A binder for the DUF2262 domain-containing protein from Veillonellaceae faces a mixed chemical problem. The site is rich in acidic side chains, but scattered among them are arginines, aromatic rings and stretches of loop backbone. Charge, shape and hydrogen bonding all have to be reconciled on one surface.

Target sequence: MSIVRLPEYEAEFEPEVFEIYALPRSDAHGASPYLKTPKYLHTDRGDFLLNREYQYYTARIDDYAFTLDVDEGSDESCTIALKAFNKIENFKEFEQRISAYISEHLLDLANDWLDNDDQDPITAEIFAKRITMGELAFRNDGTIEVYYDDDDIFWGHCIIANIDAEGNPVHADIAG

The starting design is a 69-residue minibinder with an N-terminal loop and two helices: DRRRRFEDFSDDRVYYRLRRYYRRLLDRLLRLAEKNIDDPETYRRYIRRAKRVLERMEELYEAYRRRRR

Folding the sequences together gives this model.
């Protein structure tokens, strides 16, 4: 197996385009050259590193990226977002529930976006299986904002779902 | 034209979270394409998705820049 065997598809990306969109990550700023001490928030499921620029704690755990917002008006305190994070015991079960909600609310839009007349309609079951939860942002008001990979159903738009402080999905839309 | 949601930049943190999400997704799609180099159909699908993500990232950046002016 050799990438050098020239996937014809690399010719579809101009090298300059890759350099423009491969901007430096803010993670380099998180390891501050200004001698700021790293701050960790310890949980039973992993350690979160404080991002002082964006004012949240961040971690990757299993297949998910998490952020936990710092409490409003605080530099480092994280109680509200952490409490909401701790309420979810099984993120795979949570994902399944939110995916079903997204499928119920965005299925008509997904079928409106089909590219040609010969495509069969997407069913709710297929839609829910194709989308994948990627990032969960726990806000300092107890709500959660989740970001889904759309599996190209929405032509590269991400799917965002909002969860209220009681843990119920209340809104879903594509980003745009 | 399949465009939505980038007009709603009331908070810089929305831009930075979306940018981070798209950068992570792009990295994942390119890795998946490479992993499937010997399956042309799968490879092409991941590359097509990566191109669309790049288009969304460009639109996101332009919308953000216009609000900062």
């Amino acid at each position: 197996m050799s990438i050098v065997r020239l996937p014809e598809y690399e010719a579809e990306f101009e090298p300059e385009v890759f350099e423009i969109y491969a901007l430096p990550r803010s993670d380099a700023h998180g390891a501050s050259p200004y001698l700021k001490t790293p701050k960790y928030l310890h949980t039973d499921r992993g350690d979160f590193l404080l991002n002082r620029e964006y004012q949240y704690y961040t971690a990757r755990i299993d297949d998910y990226a998490f952020t936990l917002d710092v409490d409003e008006g605080s530099d480092e305190s994280c109680t509200i977002a952490l409490k909401a994070f701790n309420k979810i015991e099984n993120f795979k079960e949570f994902e399944q529930r939110i995916s079903a909600y997204i499928s119920e609310h965005l299925l008509d839009l997904a079928n409106d976006w089909l590219d040609n007349d010969d495509q069969d309609p997407i069913t709710a079951e297929i839609f829910a299986k194709r989308i994948t939860m990627g990032e969960l942002a726990f806000r300092n008001d107890g709500t959660i904002e989740v970001y889904y990979d759309d599996d190209d159903i929405f032509w590269g738009h991400c799917i965002i779902a909002n969860i209220d402080a009681e843990g119920n999905p209340v809104h879903a839309d594509i980003a745009g | 034209d399949r465009r939505r949601r980038f007009e709603d930049f009331s908070d810089d943190r929305v831009y930075y979270r979306l940018r981070r999400y798209y950068r992570r997704l792009l990295d994942r799609l390119l890795r998946l394409a490479e992993k499937n180099i010997d399956d042309p159909e799968t490879y092409r699908r991941y590359i097509r998705r990566a191109k669309r993500v790049l288009e969304r990232m460009e639109e996101l950046y332009e919308a953000y820049r216009r609000r900062r002016r």

All structures and changes in binding described here come from computation, with nothing measured in a laboratory. Each candidate is made from the template, the best design so far, and compared with it. Changes are always in the binder, and target residues are marked as such.

The first candidate carries R52V. In helix 2, R52 forms a salt bridge with target D152 and rests against target W155. The candidate comes out behind in the prediction, and no reliable binding arrangement emerges. A short, branched valine probably cannot reach these partners, and it offers nothing polar to the aspartate.

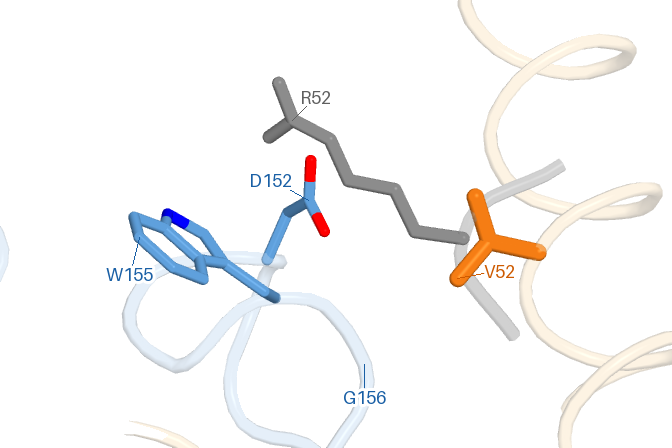
R52V beside target D152, W155 and G156, with the old side chain gray, the new one orange and target residues blue. The close-ups each come from a single predicted structure, whose polar contacts are dashed; only those that persist from model to model count as bonds in the text.

L18I and L30I are tried together in helix 1. L18 lies against target Y147 and A175, while L30 has no lasting contact. Predicted binding is about the same, so the template stays. I18 now meets target I160, I30 grazes target L6, and binder R19 loses its hydrogen bond to target Y54. These similar hydrophobic side chains seem to trade contacts without net gain.

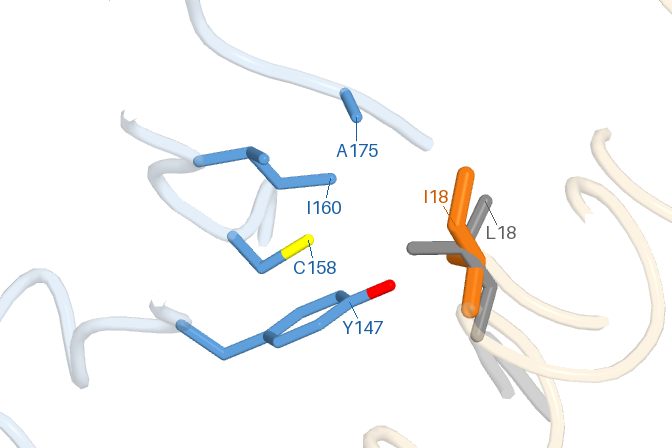
L18I with target Y147, C158, I160 and A175.

In the N-terminal loop, R5P replaces an arginine that pairs with target D173 and touches target I174. This candidate is predicted to bind more tightly and becomes the template. P5 only brushes target G176, but its neighbor R4 gains a backbone hydrogen bond to target H157 and now pairs with target D173. Proline restricts the backbone, which may settle the loop in a useful shape.

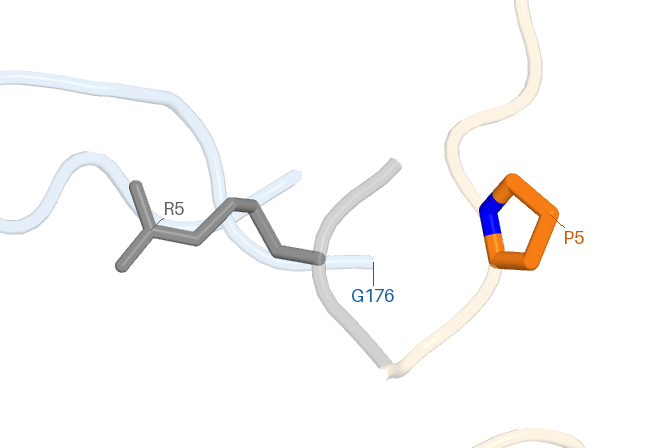
R5P near target G176, with the old binder laid onto the new pose.

Y43F removes a hydroxyl from a helix 2 residue that has no steady target contact in this template. The prediction comes out level, and the change is set aside. The binder shifts, but F43 finds no regular partner either, so the hydroxyl appears to matter little.

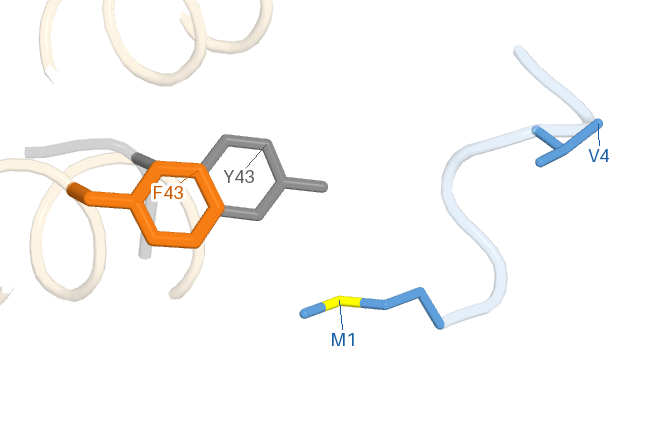
Y43F near target M1 and V4.

R52Y puts an aromatic ring in place of the arginine that contacts target D152 and W155. Weaker binding is predicted, and the model cannot place the binder with confidence. Tyrosine could in principle stack on tryptophan and donate a hydrogen bond, but its long, rigid side chain may be unable to do both here.

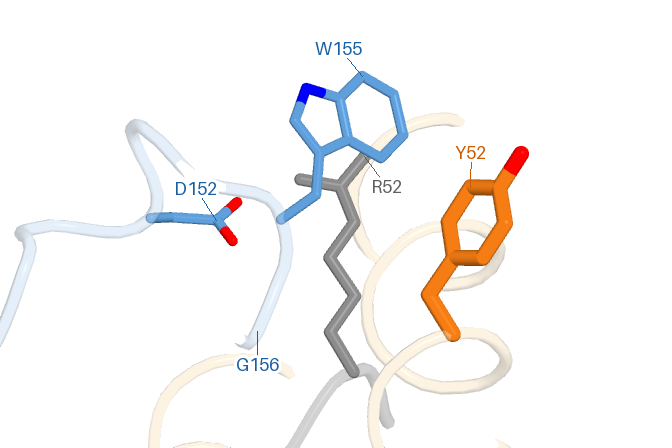
R52Y with target D152, W155 and G156.

Another candidate combines R52Y with R17D. Besides giving up the contacts of R52, it replaces a helix 1 arginine that bridges to target D69 and lies on target A137 and Y147. It falls far behind in the prediction, without a dependable pose. Because R52Y alone costs less on the same template, R17D probably adds damage, plausibly by setting one negative charge near another.

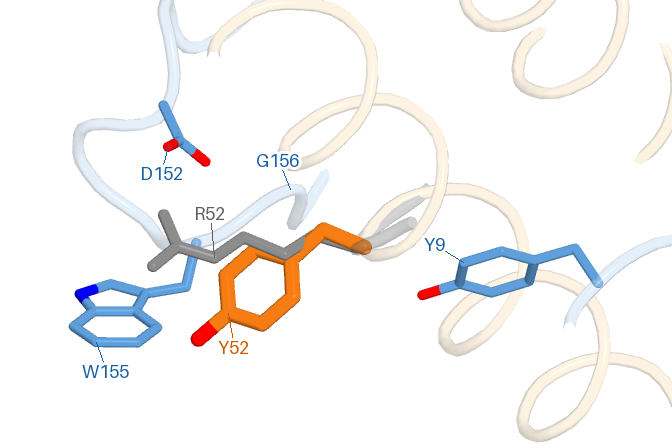
R52Y with target Y9, D152, W155 and G156, the variant laid onto the earlier design's pose.

R13P alters helix 1, where R13 also forms a salt bridge with target D69. The candidate is predicted to bind much more weakly, and its placement is uncertain. Proline removes the charge and lacks the backbone NH used in helical hydrogen bonding. The residue that suits the loop may therefore distort this helix.

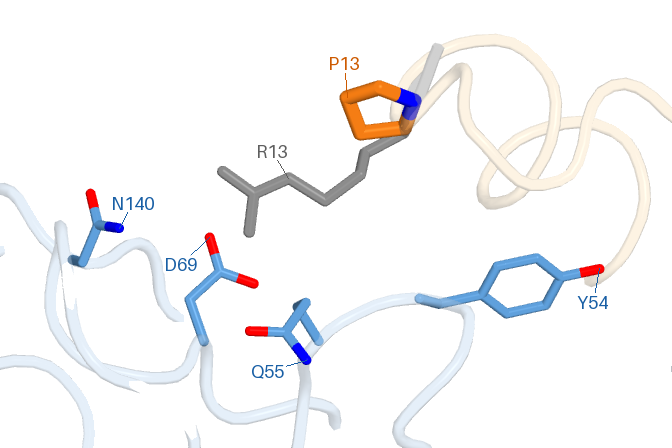
R13P with target Y54, Q55, D69 and N140, the variant laid onto the earlier design's pose.

R4L is paired with E34F. Loop residue R4 has a backbone hydrogen bond to target H157, a salt bridge to target D173 and contacts with target I174 and G176, whereas E34 in helix 1 has no steady partner. The pair comes out behind in the prediction and yields no trustworthy complex. Losing the arginine is the likelier cause, though this candidate cannot separate the two changes.

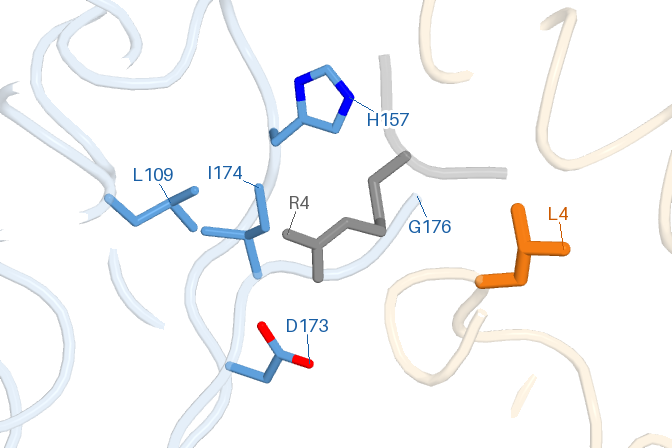
R4L with target H157, D173, I174 and G176, the variant laid onto the earlier design's pose.

V14D introduces an acid at a helix 1 position that makes no regular contact with the target. The prediction puts it ahead, and D14 joins the template. The binder repositions, and D14 forms a salt bridge with target R139, although it also lies near the like charge of target E145. Binder R13 gains contact with target Y54, and Y22 a hydrogen bond to the backbone of target G156. Even on an acidic surface, an acid can apparently help where it meets a local positive charge.

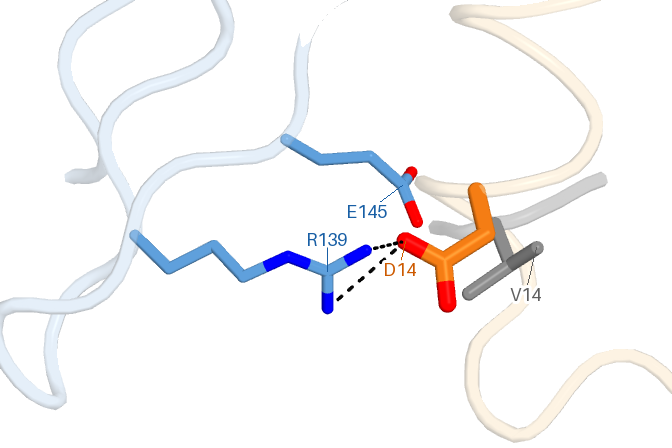
V14D with target R139 and E145.

Y21M exchanges a ring for a flexible chain in helix 1. Binder Y21 lies against target E135, Y147 and C158 and hydrogen-bonds to the backbone of target Y148 and D149. Predicted binding is far weaker, and no convincing pose remains. Methionine is hydrophobic, but it probably cannot reproduce the broad, flat surface that the ring presents.

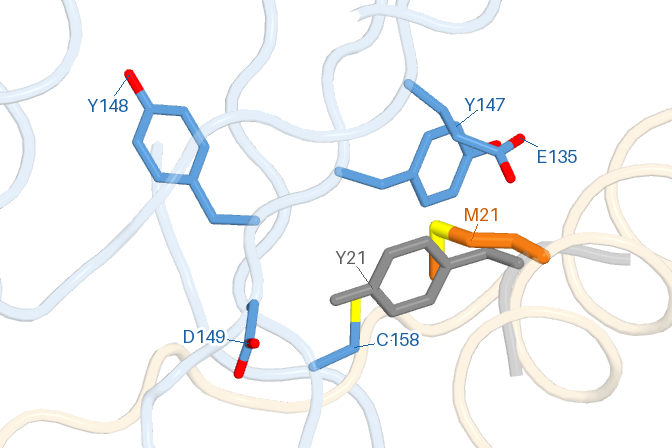
Y21M with target E135, Y147, Y148, D149 and C158, the variant laid onto the earlier design's pose.

D14Y and L30A replace the acid paired with target R139 and a leucine that now touches target V4. This candidate trails the template in the prediction. In a shifted pose, Y14 only skims target I160, A175 and G176, and A30 meets target L6. Binder R4 also loses its hold on target D173 and I174. The lost salt bridges offer an explanation, but neither change can be blamed alone.

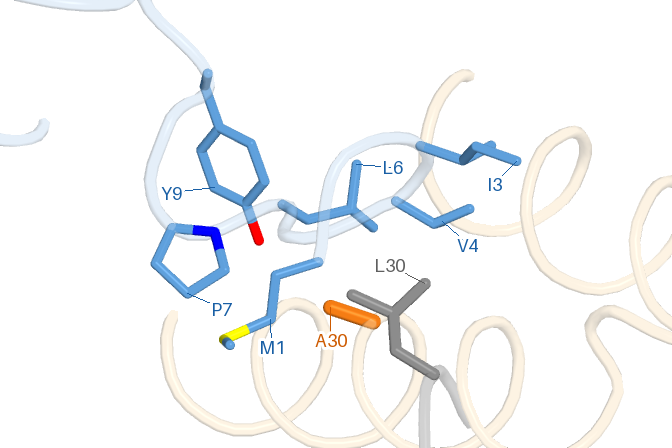
L30A with target V4, L6, P7 and Y9.

L54I changes the branching of a helix 2 residue with no consistent target contact in this template. The candidate is predicted to bind about as well and is not kept. I54 settles against target L6, F13, V17 and Y21, while binder R19 loses its hydrogen bond to target Y54. Added hydrophobic contact need not bring a net gain.

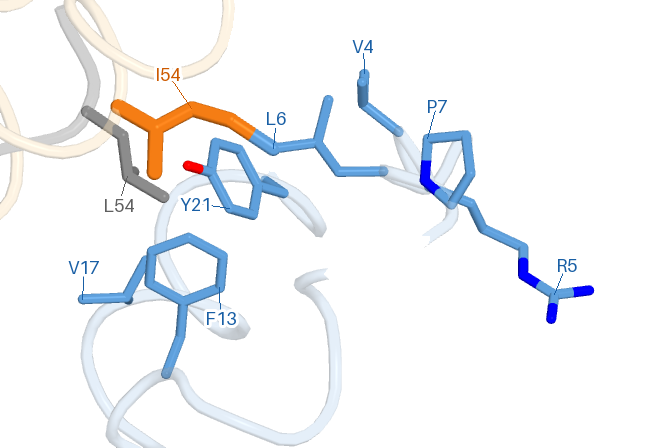
L54I with target L6, F13, V17 and Y21.

R49Y and Y61V both lie in helix 2. R49 forms salt bridges with target D149 and D151 and touches target D152, while Y61 just reaches target A11. Together they come out far behind in the prediction, with no well-defined pose. Removing a positive charge from this cluster of aspartates is the probable reason, although a contribution from Y61V is not excluded.

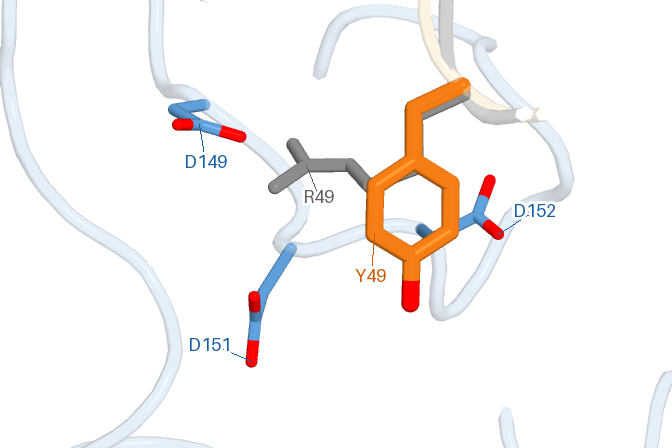
R49Y with target D149, D151 and D152, the variant laid onto the earlier design's pose.

R4N puts a short, neutral amide in place of the loop arginine that contacts target H157, D173, I174 and G176. It is predicted to bind more weakly. The binder moves, N4 holds no steady contact, and binder R2 loses its hydrogen bonds to the backbone of target W113 and L114. Together with the R4L candidate, this suggests that arginine's reach and charge help anchor the loop.

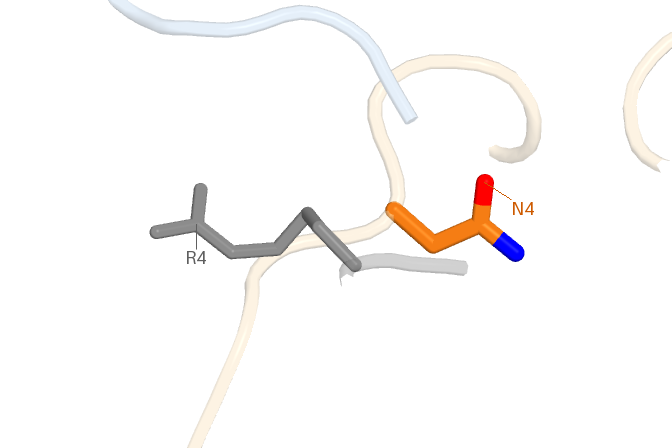
R4N, with the old binder laid onto the new pose and no target residue close enough to be drawn.

R20Q and Y21F alter neighbors in helix 1. R20 hydrogen-bonds to target Y56 and pairs with target E135, while binder Y21 packs on target E135, Y147 and C158 and bonds to the backbone of target Y148 and D149. The candidate comes out far ahead in the prediction, and both changes enter the template. In the shifted pose, Q20 hardly touches target E135, while F21 nestles against target E135, Y147, Y148 and C158. Binder R13 gains contact with target Y56, and L25 with target D149. Set beside Y21M, this suggests that the ring matters more than its hydroxyl, though the gain cannot be assigned to either change alone.

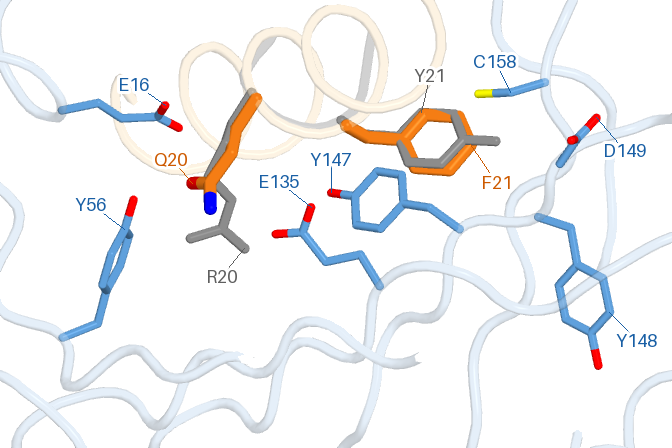
R20Q and Y21F with target Y56, E135, Y147, Y148, D149 and C158.

R23L is combined with R52H. R23 in helix 1 has no steady partner, and R52 still contacts target D152 and W155. Tighter binding is predicted, so both are carried forward. H52 hydrogen-bonds to target D152 and keeps the contact with target W155, suggesting that a compact polar ring can serve where valine and tyrosine do not. Binder L23 makes no lasting contact, but as the pose adjusts, L18 reaches target C158 and L30 reaches target L6.

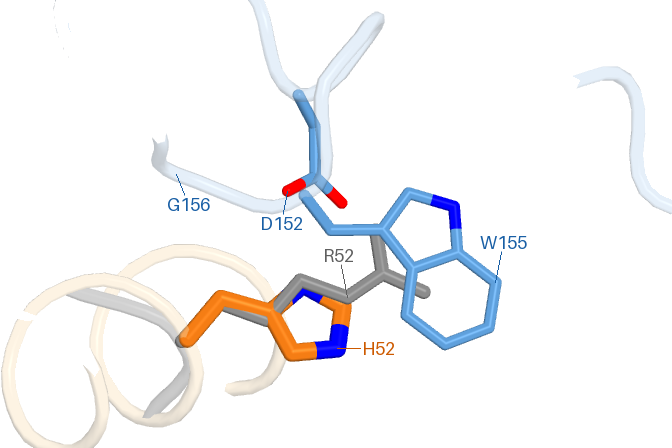
R52H with target D152, W155 and G156, the old binder laid onto the new pose.

F21T and E58F replace the ring lying on target E135, Y147, Y148 and C158 and a helix 2 glutamate without a regular partner. This candidate is predicted to bind far more weakly. T21 retains only target Y147, and F58 finds nothing steady. Binder R3 and F9 lose their contacts with target W113 and A175, respectively. The effect of E58F is not isolated, but the result again points to a need for an aromatic ring at position 21.

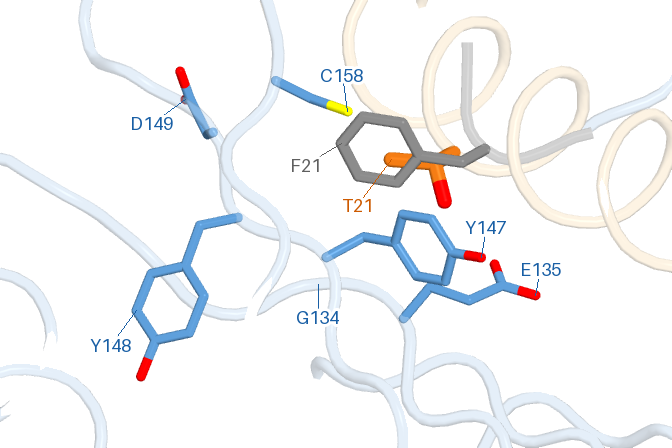
F21T with target E135, Y147, Y148, D149 and C158.

L23R restores the original arginine at a position where leucine has no steady target contact. The reversal comes out behind in the prediction. R23 has no partner either, yet the binder shifts, and its R2 and R3 lose contacts with target L106, I174 and W113. Leucine thus seems to account for some of the earlier gain with R52H, although direct contacts do not explain why.

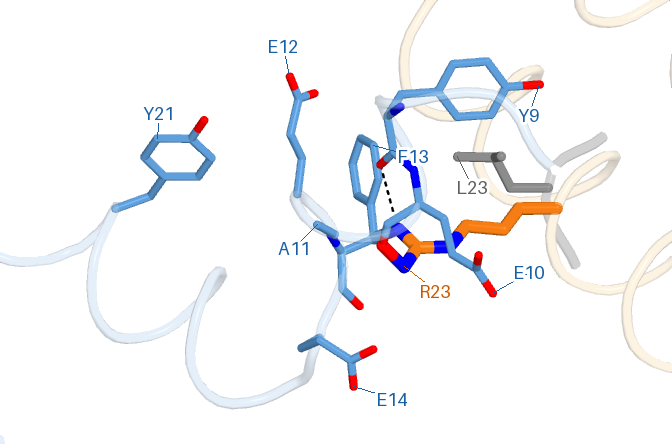
L23R with target Y9, E10, E12, F13, E14 and Y21.

The best design overall carries R5P, V14D, R20Q, Y21F, R23L and R52H. It comes out far ahead of the starting design in the prediction, with a confidently modelled interface.

Final sequence: DRRRPFEDFSDDRDYYRLRQFYLRLLDRLLRLAEKNIDDPETYRRYIRRAKHVLERMEELYEAYRRRRR

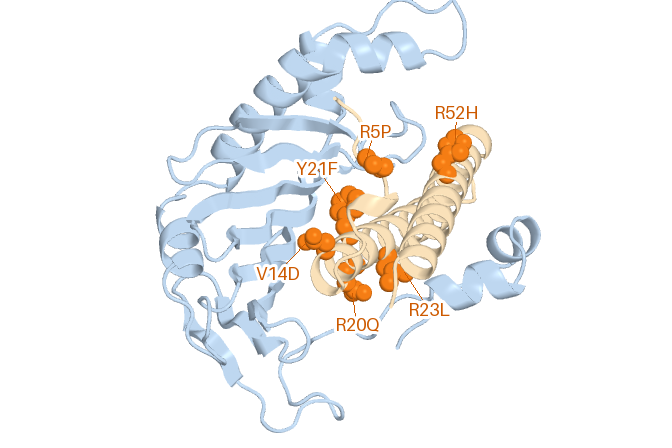
The whole final complex, with the target pale blue, the binder pale orange and side chains that differ from the start as orange spheres.

For this target, the predictions favor an aromatic ring at binder position 21, against target Y147 and C158, with phenylalanine alongside Q20 the best combination tried. They favor arginines at 13 and 17 facing target D69, and at 49 facing target D149 and D151, though the evidence for 17 and 49 comes from paired changes. Position 52 suits arginine or histidine, each able to engage both target D152 and W155. In the loop, the preference is for proline at 5 and arginine at 4, which in the final model pairs with target E145 and bonds through its backbone to target I174 and G176. Aspartate at 14 and leucine at 23 are also favored, although neither holds a steady contact in that model.

The predictions argue against proline at helical position 13, an acid at 17, methionine or threonine at 21, valine or tyrosine at 52, and neutral replacements for R4. Conservative swaps at 18, 30, 43 and 54 offer little. The favored binder keeps positive charge where it meets a target acid and a flat hydrophobic ring against the target's strands.